The target is beta-phosphoglucomutase from Cytophagales.

Target sequence: MMVYKLRYNMPIAAVLLDMDGVVVDNLPYHVDAWLLFCEQHGIPLTREIFYKELNGMNSKDTFEWFYQREMSAEEVAHLEEKKELIYRNFYADHRKAAPGLVTFLETLQKEGIPCALATSAGKGNIDFIVDGLGIRSFFKAIVGGGEVKKGKPDPEIYLKAAQILGVDPAQCWVVEDSLQGVQAGLSAGMQVVGMTTSHTAAELSHTQIQVPHFVDLFDLIHAK

Starting nanobody, numbered sequentially along the chain: QVQLVESGGGLVQPRGSLRLSCAASGFEGPILMMSWYRQAPGKEREMVSTILILSESKNYSDSVKGRFTISRDNAKNTVYLHMNSLKPEDTAVYYCNAKTLKLSPWGQGTQVTVSS

Predicted starting complex, target first:
Amino acid sequence: MMVYKLRYNMPIAAVLLDMDGVVVDNLPYHVDAWLLFCEQHGIPLTREIFYKELNGMNSKDTFEWFYQREMSAEEVAHLEEKKELIYRNFYADHRKAAPGLVTFLETLQKEGIPCALATSAGKGNIDFIVDGLGIRSFFKAIVGGGEVKKGKPDPEIYLKAAQILGVDPAQCWVVEDSLQGVQAGLSAGMQVVGMTTSHTAAELSHTQIQVPHFVDLFDLIHAK
Amino acid sequence: QVQLVESGGGLVQPRGSLRLSCAASGFEGPILMMSWYRQAPGKEREMVSTILILSESKNYSDSVKGRFTISRDNAKNTVYLHMNSLKPEDTAVYYCNAKTLKLSPWGQGTQVTVSS
């Protein structure tokens, strides 16, 4: 098995963060939102089936899995809105930044390293998290799911974030927790940090480094 | 009428244990999340532990991880907080909260006092 290590002597031009599972450790709230949505719509879903079959899957693929057919962007958006309202109701009073996130963002700002948010989420969930945590000012760019043609694992979202920041993709770090998101970062030609919030370090072994939180990542930025 | 009744508080020695109960009744719709909060004198109410009913996912504040355990009796609509290795800093009124799609009521609280 090959272990990839972060290259400490490479300049870091930017850091690109996923939102769900990275900025916030919110997977359980999404799981319950899906379970309730499915109960309300007569779809048999269990916690076990979700984690086995759907974990890390985008909303369009999830709805098509449920309904066993292709679905239009309009139909997906409509159903997704219903599910996301449930999620926001569950999570509103429990919103909390991932351990070490704010200190990490402050450090990037002090070091002059631009940071972008690159997430499959829509504007409603982006605003809910970013404004709820008061962290909007840390991001030079925010790229949501509605701003790209192809979702993760396609590299478009990360390439767009790098383009907006005006930086070379080869000098960008991506922080991701999902297999699809890791693939998007690697396909963009970027360095990828696996955050072990929804997958194990073994499952994320194809990333350059695996960390459980931003405290460990802060040490890596300052390492020689 | 919607009601949350906490019980099981009391005076306990450091490193001792207590079990709190919260019994829910009178809800018309399903309870989706139940939580324990606590409030020490002069401090704001803070989350201690939460259970998400459908997935049975459990969350704990950093100050209680490894010492407290939340559990639920599905048949009775009751949640428990098993508190071990208690410290004087755990002294507070402990409140139960339940959440449905429309309501988020609170119990009246139960006092936990850990002698210093």
């Amino acid at each position: 098995m090959m272990v990839y290590k972060l290259r400490y002597n490479m300049p870091i031009a930017a850091v690109l963060l996923d939102m769900d599972g990275v900025v916030v450790d919110n997977l359980p709230y999404h799981v319950d939102a899906w379970l309730l949505f499915c109960e309300q719509h007569g779809i048999p879903l269990t916690r076990e089936i979700f984690y086995k079959e759907l974990n890390g899957m985008n909303s369009k693929d999830t709805f098509e899995w449920f309904y066993q057919r292709e679905m239009s962007a309009e139909e997906v958006a409509h159903l997704e809105e219903k599910k996301e309202l449930i999620y926001r109701n569950f999570y509103a009073d429990h919103r909390k930044a991932a351990p070490g996130l704010v200190t990490f963002l402050e450090t990037l700002q002090k070091e002059g390293i631009p940071c972008a948010l690159a997430t499959s989420a829509g504007k409603g969930n982006i605003d809910f998290i970013v404004d709820g945590l008061g962290i909007r000012s840390f991001f030079k760019a925010i790229v949501g799911g509605g701003e790209v043609k192809k979702g993760k694992p396609d590299p478009e979202i990360y390439l767009k974030a790098a383009q907006i920041l005006g930086v070379d993709p080869a000098q960008c770090w991506v922080v991701e927790d999902s297999l699809q998101g890791v693939q998007a970062g690697l396909s963009a030609g970027m360095q990828v940090v696996g955050m072990t919030t929804s997958h194990t370090a073994a499952e994320l072994s194809h990333t350059q480094i695996q960390v459980p939180h931003f405290v460990d990542l802060f040490d890596l930025i300052h390492a020689k | 009428q919607v009601q949350l009744v906490e019980s099981g508080g009391g005076l306990v020695q450091p490193r001792g244990s207590l079990r709190l109960s919260c019994a829910a009744s009178g809800f018309e719709g399903p309870i989706l999340m139940m939580s324990w909060y606590r409030q020490a004198p002069g401090k704001e109410r803070e989350m201690v532990s939460t259970i998400l009913i459908l997935s049975e996912s459990k969350n704990y504040s950093d100050s209680v991880k490894g010492r407290f355990t939340i559990s639920r009796d599905n048949a009775k609509n009751t949640v428990y907080l098993h508190m071990n290795s208690l410290k004087p800093e755990d002294t507070a009124v402990y409140y139960c909260n339940a959440k449905t799609l429309k309501l988020s009521p609170w119990g009246q609280g139960t006092q936990v006092t850990v002698s210093s």

All structures and outcomes here are computed, with each effect judged by comparing predicted interfaces, and nothing is measured.

## Design 1

Problem: What does T50Y/L52I, in the binder's CDR2 loop, do to the starting sequence?

Solution: Predicted binding is much weaker. Originally, T50 rests against target H94, and L52 against target P28, Y29 and D32. The variant has no reliable placement, so its contacts are unknown. Tyrosine adds bulk and isoleucine branches closer to the backbone, and either could spoil the fit. The starting sequence remains the parent sequence.

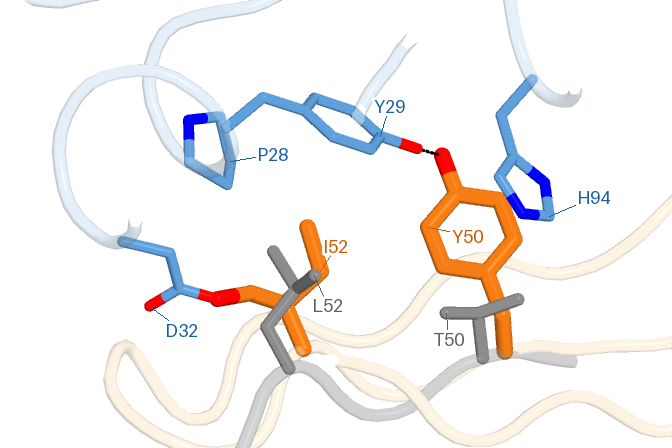
T50Y/L52I beside target P28, Y29, D32 and H94, with old side chains gray, new ones orange and target residues blue. These views use one predicted model apiece and draw its polar contacts as dashes; the text counts only contacts that most of the models share.

## Design 2

Problem: How does L32A/L52S fare, shrinking one leucine in CDR1 and another in CDR2?

Solution: Predicted binding weakens sharply, and the pair is dropped. Binder L32 lies against target L36 and F90. Alanine would cover less of that hydrophobic patch, while serine offers little of L52's nonpolar surface. Lost packing is plausible, though no dependable complex emerges to show it.

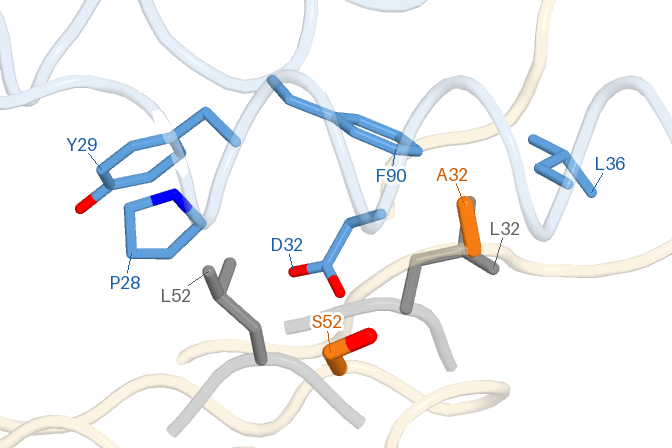
L32A/L52S near target P28, Y29, D32, L36 and F90.

## Design 3

Problem: What follows from P30R/M33I, both in CDR1?

Solution: Predicted binding is stronger. Binder P30 has no consistent contact, whereas R30 forms a salt bridge with target E39. Binder M33 leans on target H94, and I33 meets target F90 instead. Both the charge pairing and the hydrophobic contact could help, but their shares cannot be separated. This design becomes the parent sequence.

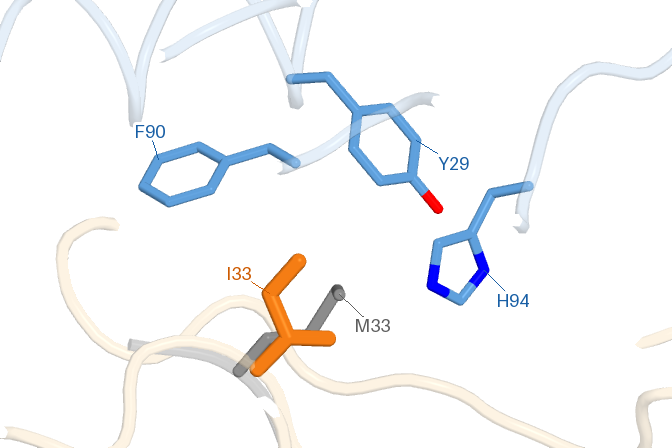
M33I with target Y29, F90 and H94.

## Design 4

Problem: How does the parent sequence respond to L32K/S35N/L52V/L54H?

Solution: Predicted binding is far weaker, so none is kept. In the parent sequence, L54 hydrogen-bonds through its backbone to target D32 and sits against target L35 and L36. Binder S35 only grazes target H94. Three interface leucines give way to charged, smaller or more polar residues, which may explain why the variant cannot be placed confidently.

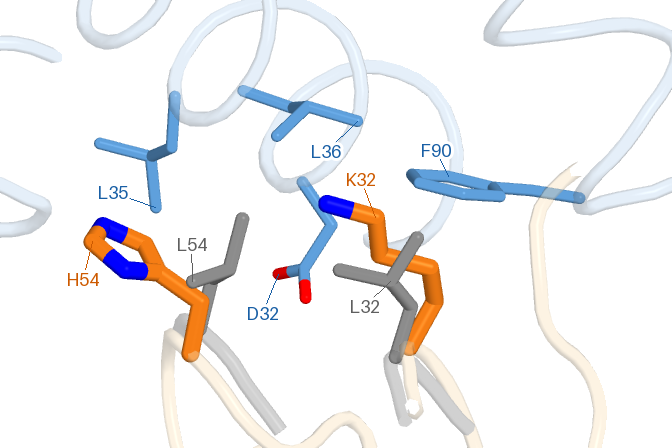
L32K/L54H laid onto the parent sequence's pose, near target D32, L35, L36 and F90.

## Design 5

Problem: What is the effect of L32Y alone, in CDR1?

Solution: The change gives stronger predicted binding. Like leucine, tyrosine lies against target L36 and F90, and its broad ring probably covers this hydrophobic patch more fully. Nearby, binder I33 gains contact with target H94, while binder L101 loses its contact with target L36. As the only change, L32Y earns the credit and joins the parent sequence.

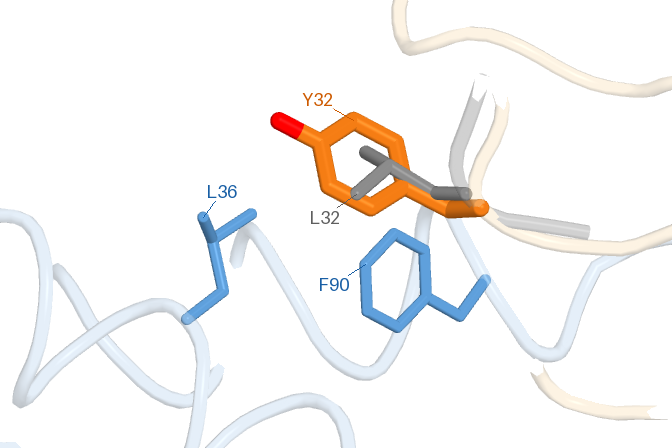
L32Y against target L36 and F90.

## Design 6

Problem: What happens with L52M/S55R/L101R/S104D, spanning CDR2 and CDR3?

Solution: Much weaker binding is predicted, and the parent sequence stays. Its S55 hydrogen-bonds to target D32 and R47, its L101 backbone bonds to target N89, and its S104 brushes target D93. R55 would put positive charge near R47, and D104 negative charge near D93. Repulsion is possible, as is a poorer fit of methionine at 52, but the variant's position is too uncertain to tell.

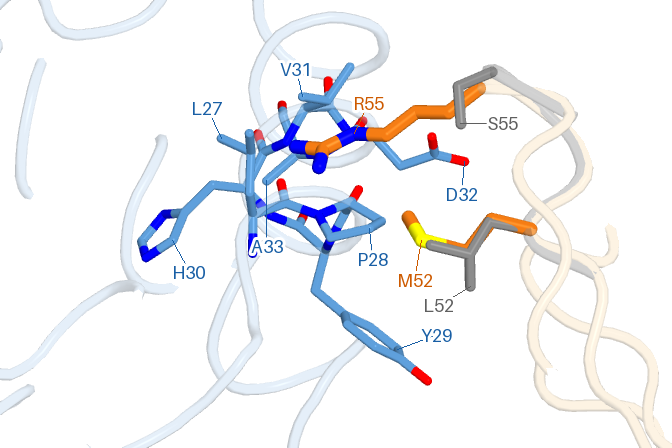
L52M/S55R overlaid on the parent sequence's pose, beside target residues L27 through A33.

## Design 7

Problem: Where does R30Y/S35P/T50L/L52Y take predicted binding?

Solution: It becomes far weaker, with no trustworthy pose, and the set is discarded. Tyrosine cannot reproduce binder R30's salt bridge to target E39, and may be too large for L52's place against target P28 and Y29. Binder S35 and T50 make only glancing contacts, although proline at 35 could disturb the nanobody's own backbone.

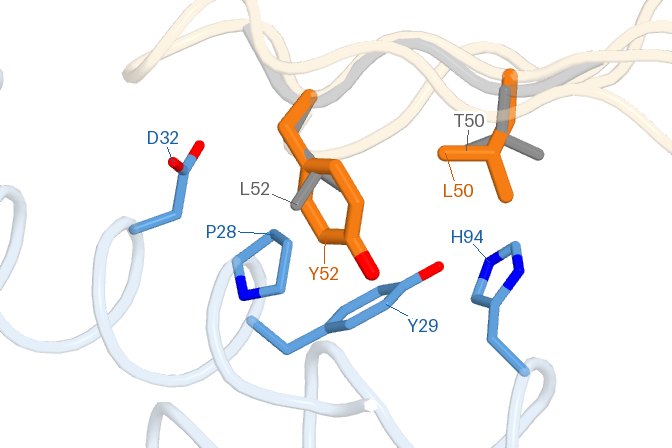
T50L/L52Y laid onto the parent sequence's pose, near target P28, Y29, D32 and H94.

## Design 8

Problem: How does R30N/I33L/L54V/L101Y, reaching all three CDRs, compare?

Solution: Predicted binding is much weaker than for the parent sequence, which is retained. Neutral asparagine gives up the charge that pairs with target E39. Binder I33 fits against target Y29, F90 and H94, and binder L54 against target D32, L35 and L36, so reshaping either may matter too. Without a settled pose, the cause stays open.

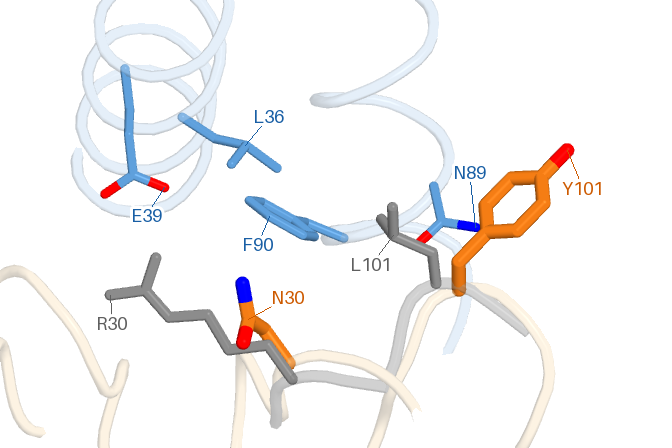
R30N/L101Y superimposed on the parent sequence's pose, with target L36, E39, N89 and F90.

## Design 9

Problem: What comes of Y32W/L52N/T100A/L101N?

Solution: The prediction is for far weaker binding, and the changes are left behind. Tryptophan may overfill binder Y32's site on target L36 and F90, while asparagine makes position 52 polar. Binder T100 and L101 meet target N89 only lightly or through the backbone. No reliable complex forms in the prediction, and tryptophan itself cannot be judged amid the other changes.

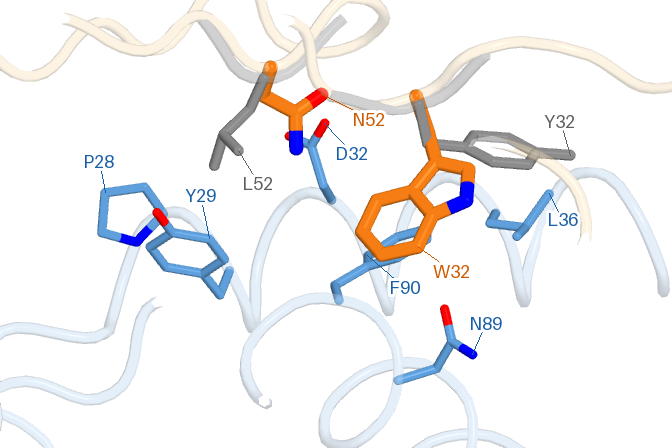
Y32W/L52N on the parent sequence's pose, beside target P28, Y29, D32, L36, N89 and F90.

## Design 10

Problem: What does L54N/L101Y, pairing CDR2 with CDR3, do?

Solution: Predicted binding turns much weaker, so both leucines stay. Each makes a backbone hydrogen bond, L54 to target D32 and L101 to target N89, which the new residues could in principle keep. The loss of a credible pose may therefore reflect side chains: asparagine is a poor partner for target L35 and L36, and tyrosine needs more room.

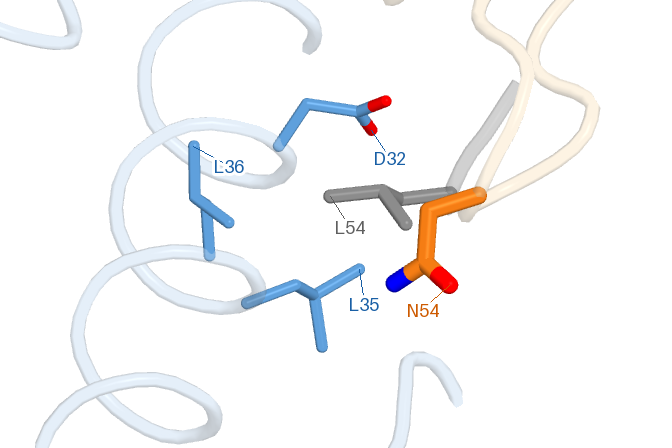
L54N laid onto the parent sequence's pose, near target D32, L35 and L36.

## Design 11

Problem: How does the single CDR2 change L52W fare?

Solution: Predicted binding is far weaker, and here one change is responsible. Leucine nestles against target P28, Y29 and D32, while the tryptophan variant finds no convincing placement. Smaller and similarly sized replacements also appear in much weaker designs, albeit with other changes, suggesting a need for leucine's particular shape. L52 is kept.

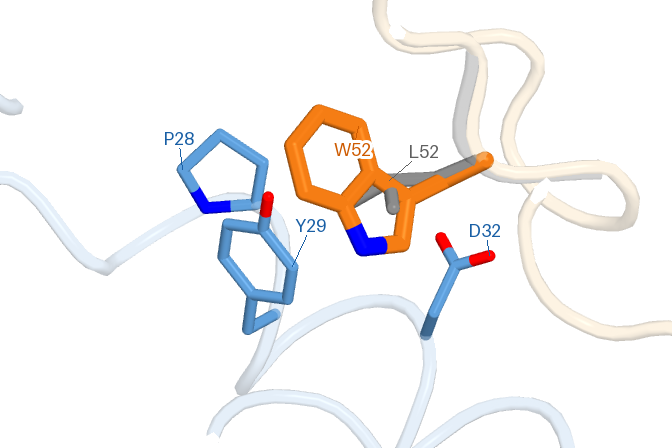
L52W overlaid on the parent sequence's pose, with target P28, Y29 and D32.

## Design 12

Problem: What results from S35T/L54P?

Solution: The pair makes predicted binding much weaker and is set aside. Proline lacks a backbone NH and restricts the loop, so it could disrupt binder L54's bond to target D32 as well as its packing with target L35 and L36. S35T looks milder, at a position that scarcely reaches target H94, but it is not tested alone and the variant's pose is unresolved.

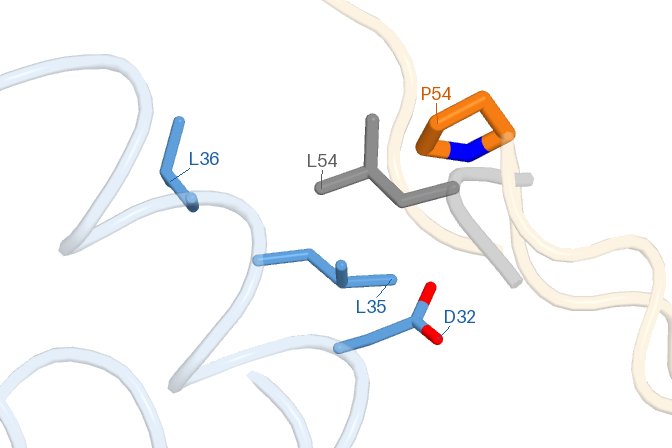
L54P placed on the parent sequence's pose, beside target D32, L35 and L36.

## Design 13

Problem: How does L54H/S55Y/L101Y/S104T affect the parent sequence?

Solution: Far weaker binding is predicted, and nothing carries forward. Binder L54 and S55 together hold target D32 through hydrogen bonds, including one from the small serine side chain. Two rings here might crowd that arrangement. The CDR3 changes near target N89 and D93 may contribute too, since no firm pose shows where the trouble lies.

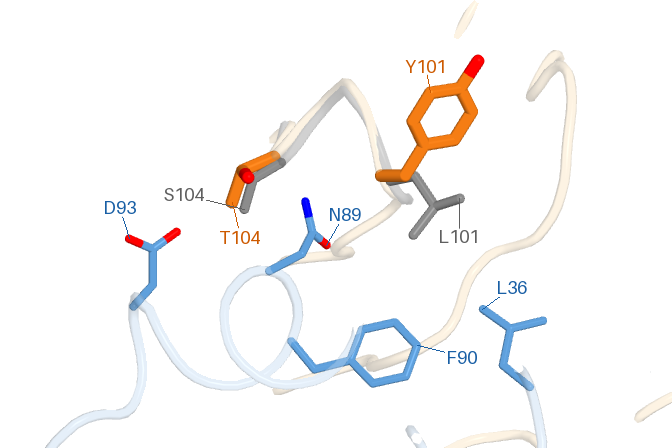
L101Y/S104T laid onto the parent sequence's pose, near target L36, N89, F90 and D93.

## Design 14

Problem: What is the outcome of I33V/L52Y, in CDR1 and CDR2?

Solution: Predicted binding is again much weaker, leaving the parent sequence in place. Valine trims binder I33, which touches target Y29, F90 and H94, while tyrosine enlarges L52, another neighbor of target Y29. The variant cannot be positioned reliably. Given L52W, the ring at 52 is a reasonable suspect, though valine is not cleared.

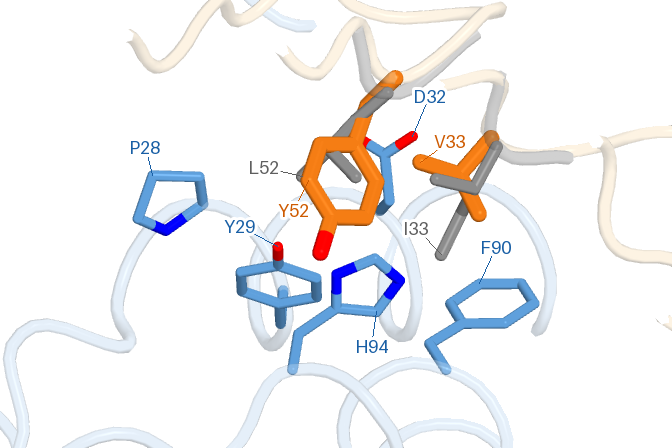
I33V/L52Y superimposed on the parent sequence's pose, with target P28, Y29, D32, F90 and H94.

## Design 15

Problem: What happens with I33T/S55D?

Solution: Predicted binding weakens greatly, no clear pose remains, and neither change is adopted. Threonine brings a hydroxyl to binder I33's largely aromatic surroundings. Aspartate at 55 might attract target R47, but it replaces a serine that hydrogen-bonds to target D32, setting two acids close together. Both charged replacements tried at 55 have a like-charged target neighbor.

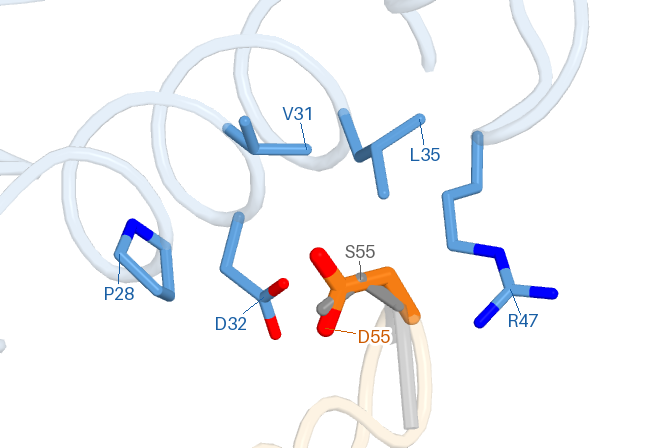
S55D on the parent sequence's pose, near target P28, V31, D32, L35 and R47.

## Design 16

Problem: How does E28T/M34Y/I53L/K58T, spread across CDR1 and CDR2, compare?

Solution: Predicted binding is stronger. Binder positions 28, 34 and 58 have no consistent target contact before or after, and position 53 just skims target D32 as either residue. The contacts do not explain the gain, although an indirect effect on loop shape is conceivable. All four changes enter the parent sequence, with none individually credited.

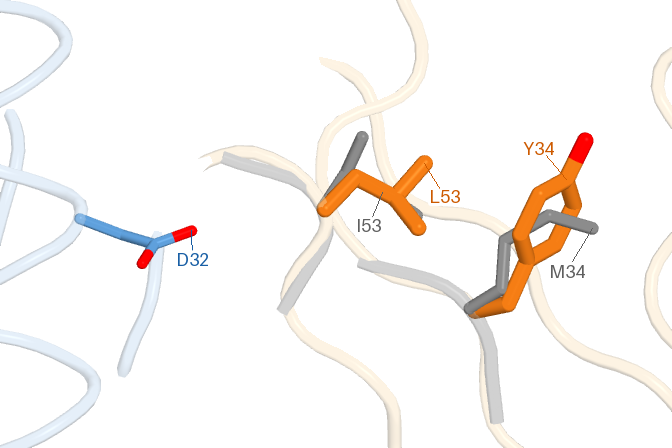
M34Y/I53L, with target D32.

## Design 17

Problem: What does L54R/S57M, within CDR2, do to the updated parent sequence?

Solution: Predicted binding is much weaker, and the pair is not kept. Arginine might seem suited to target D32, but it replaces the leucine covering target L35 and L36 with a charged side chain. Methionine may also be too long where binder S57 meets target P28. The variant's placement is uncertain, so both explanations are tentative.

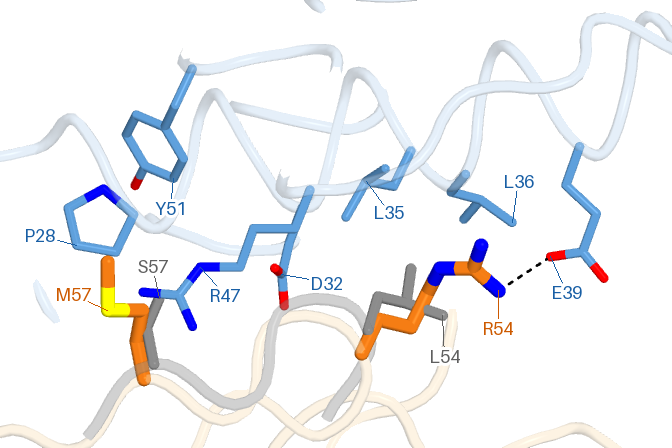
L54R/S57M among target P28, D32, L35, L36, E39, R47 and Y51.

## What the predictions favor

Design 16 is the best overall, with far stronger predicted binding than the start and a confidently modelled interface. It carries E28T/P30R/L32Y/M33I/M34Y/I53L/K58T.

Final sequence: QVQLVESGGGLVQPRGSLRLSCAASGFTGRIYIYSWYRQAPGKEREMVSTILLLSESTNYSDSVKGRFTISRDNAKNTVYLHMNSLKPEDTAVYYCNAKTLKLSPWGQGTQVTVSS

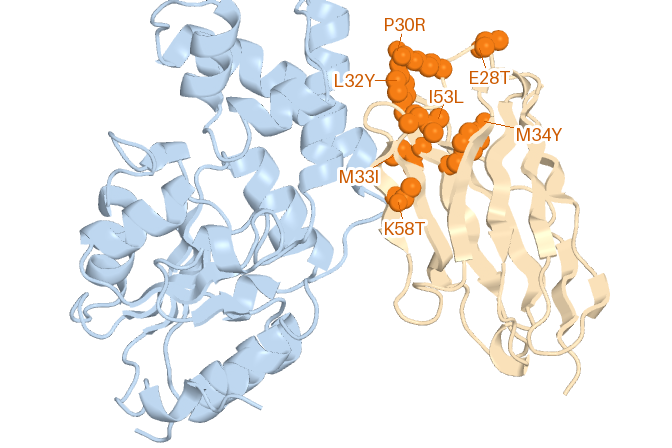
The whole final complex, with the target pale blue, the binder pale orange and side chains that differ from the start as orange spheres.

In CDR1, the predictions favor an aromatic ring at binder position 32 against target L36 and F90, with tyrosine the only gain traced to a single change. They also favor the combination of a positive R30 facing target E39 and a hydrophobic I33 against target Y29 and F90.

In CDR2, they favor keeping L52 against target P28, Y29 and D32, and L54 against target L35 and L36. Small, neutral S55 joins the L54 backbone in hydrogen-bonding to target D32, while S57 rests on target P28. In CDR3, binder K99 and the L101 backbone hydrogen-bond to target N89.

Tryptophan at 52 is the clearest thing to avoid. Every design replacing L52, L54, S55 or L101 has much weaker predicted binding, although only L52W is tested alone. The predictions thus favor preserving these residues, and keeping extra bulk and charge out of the CDR2 contact surface.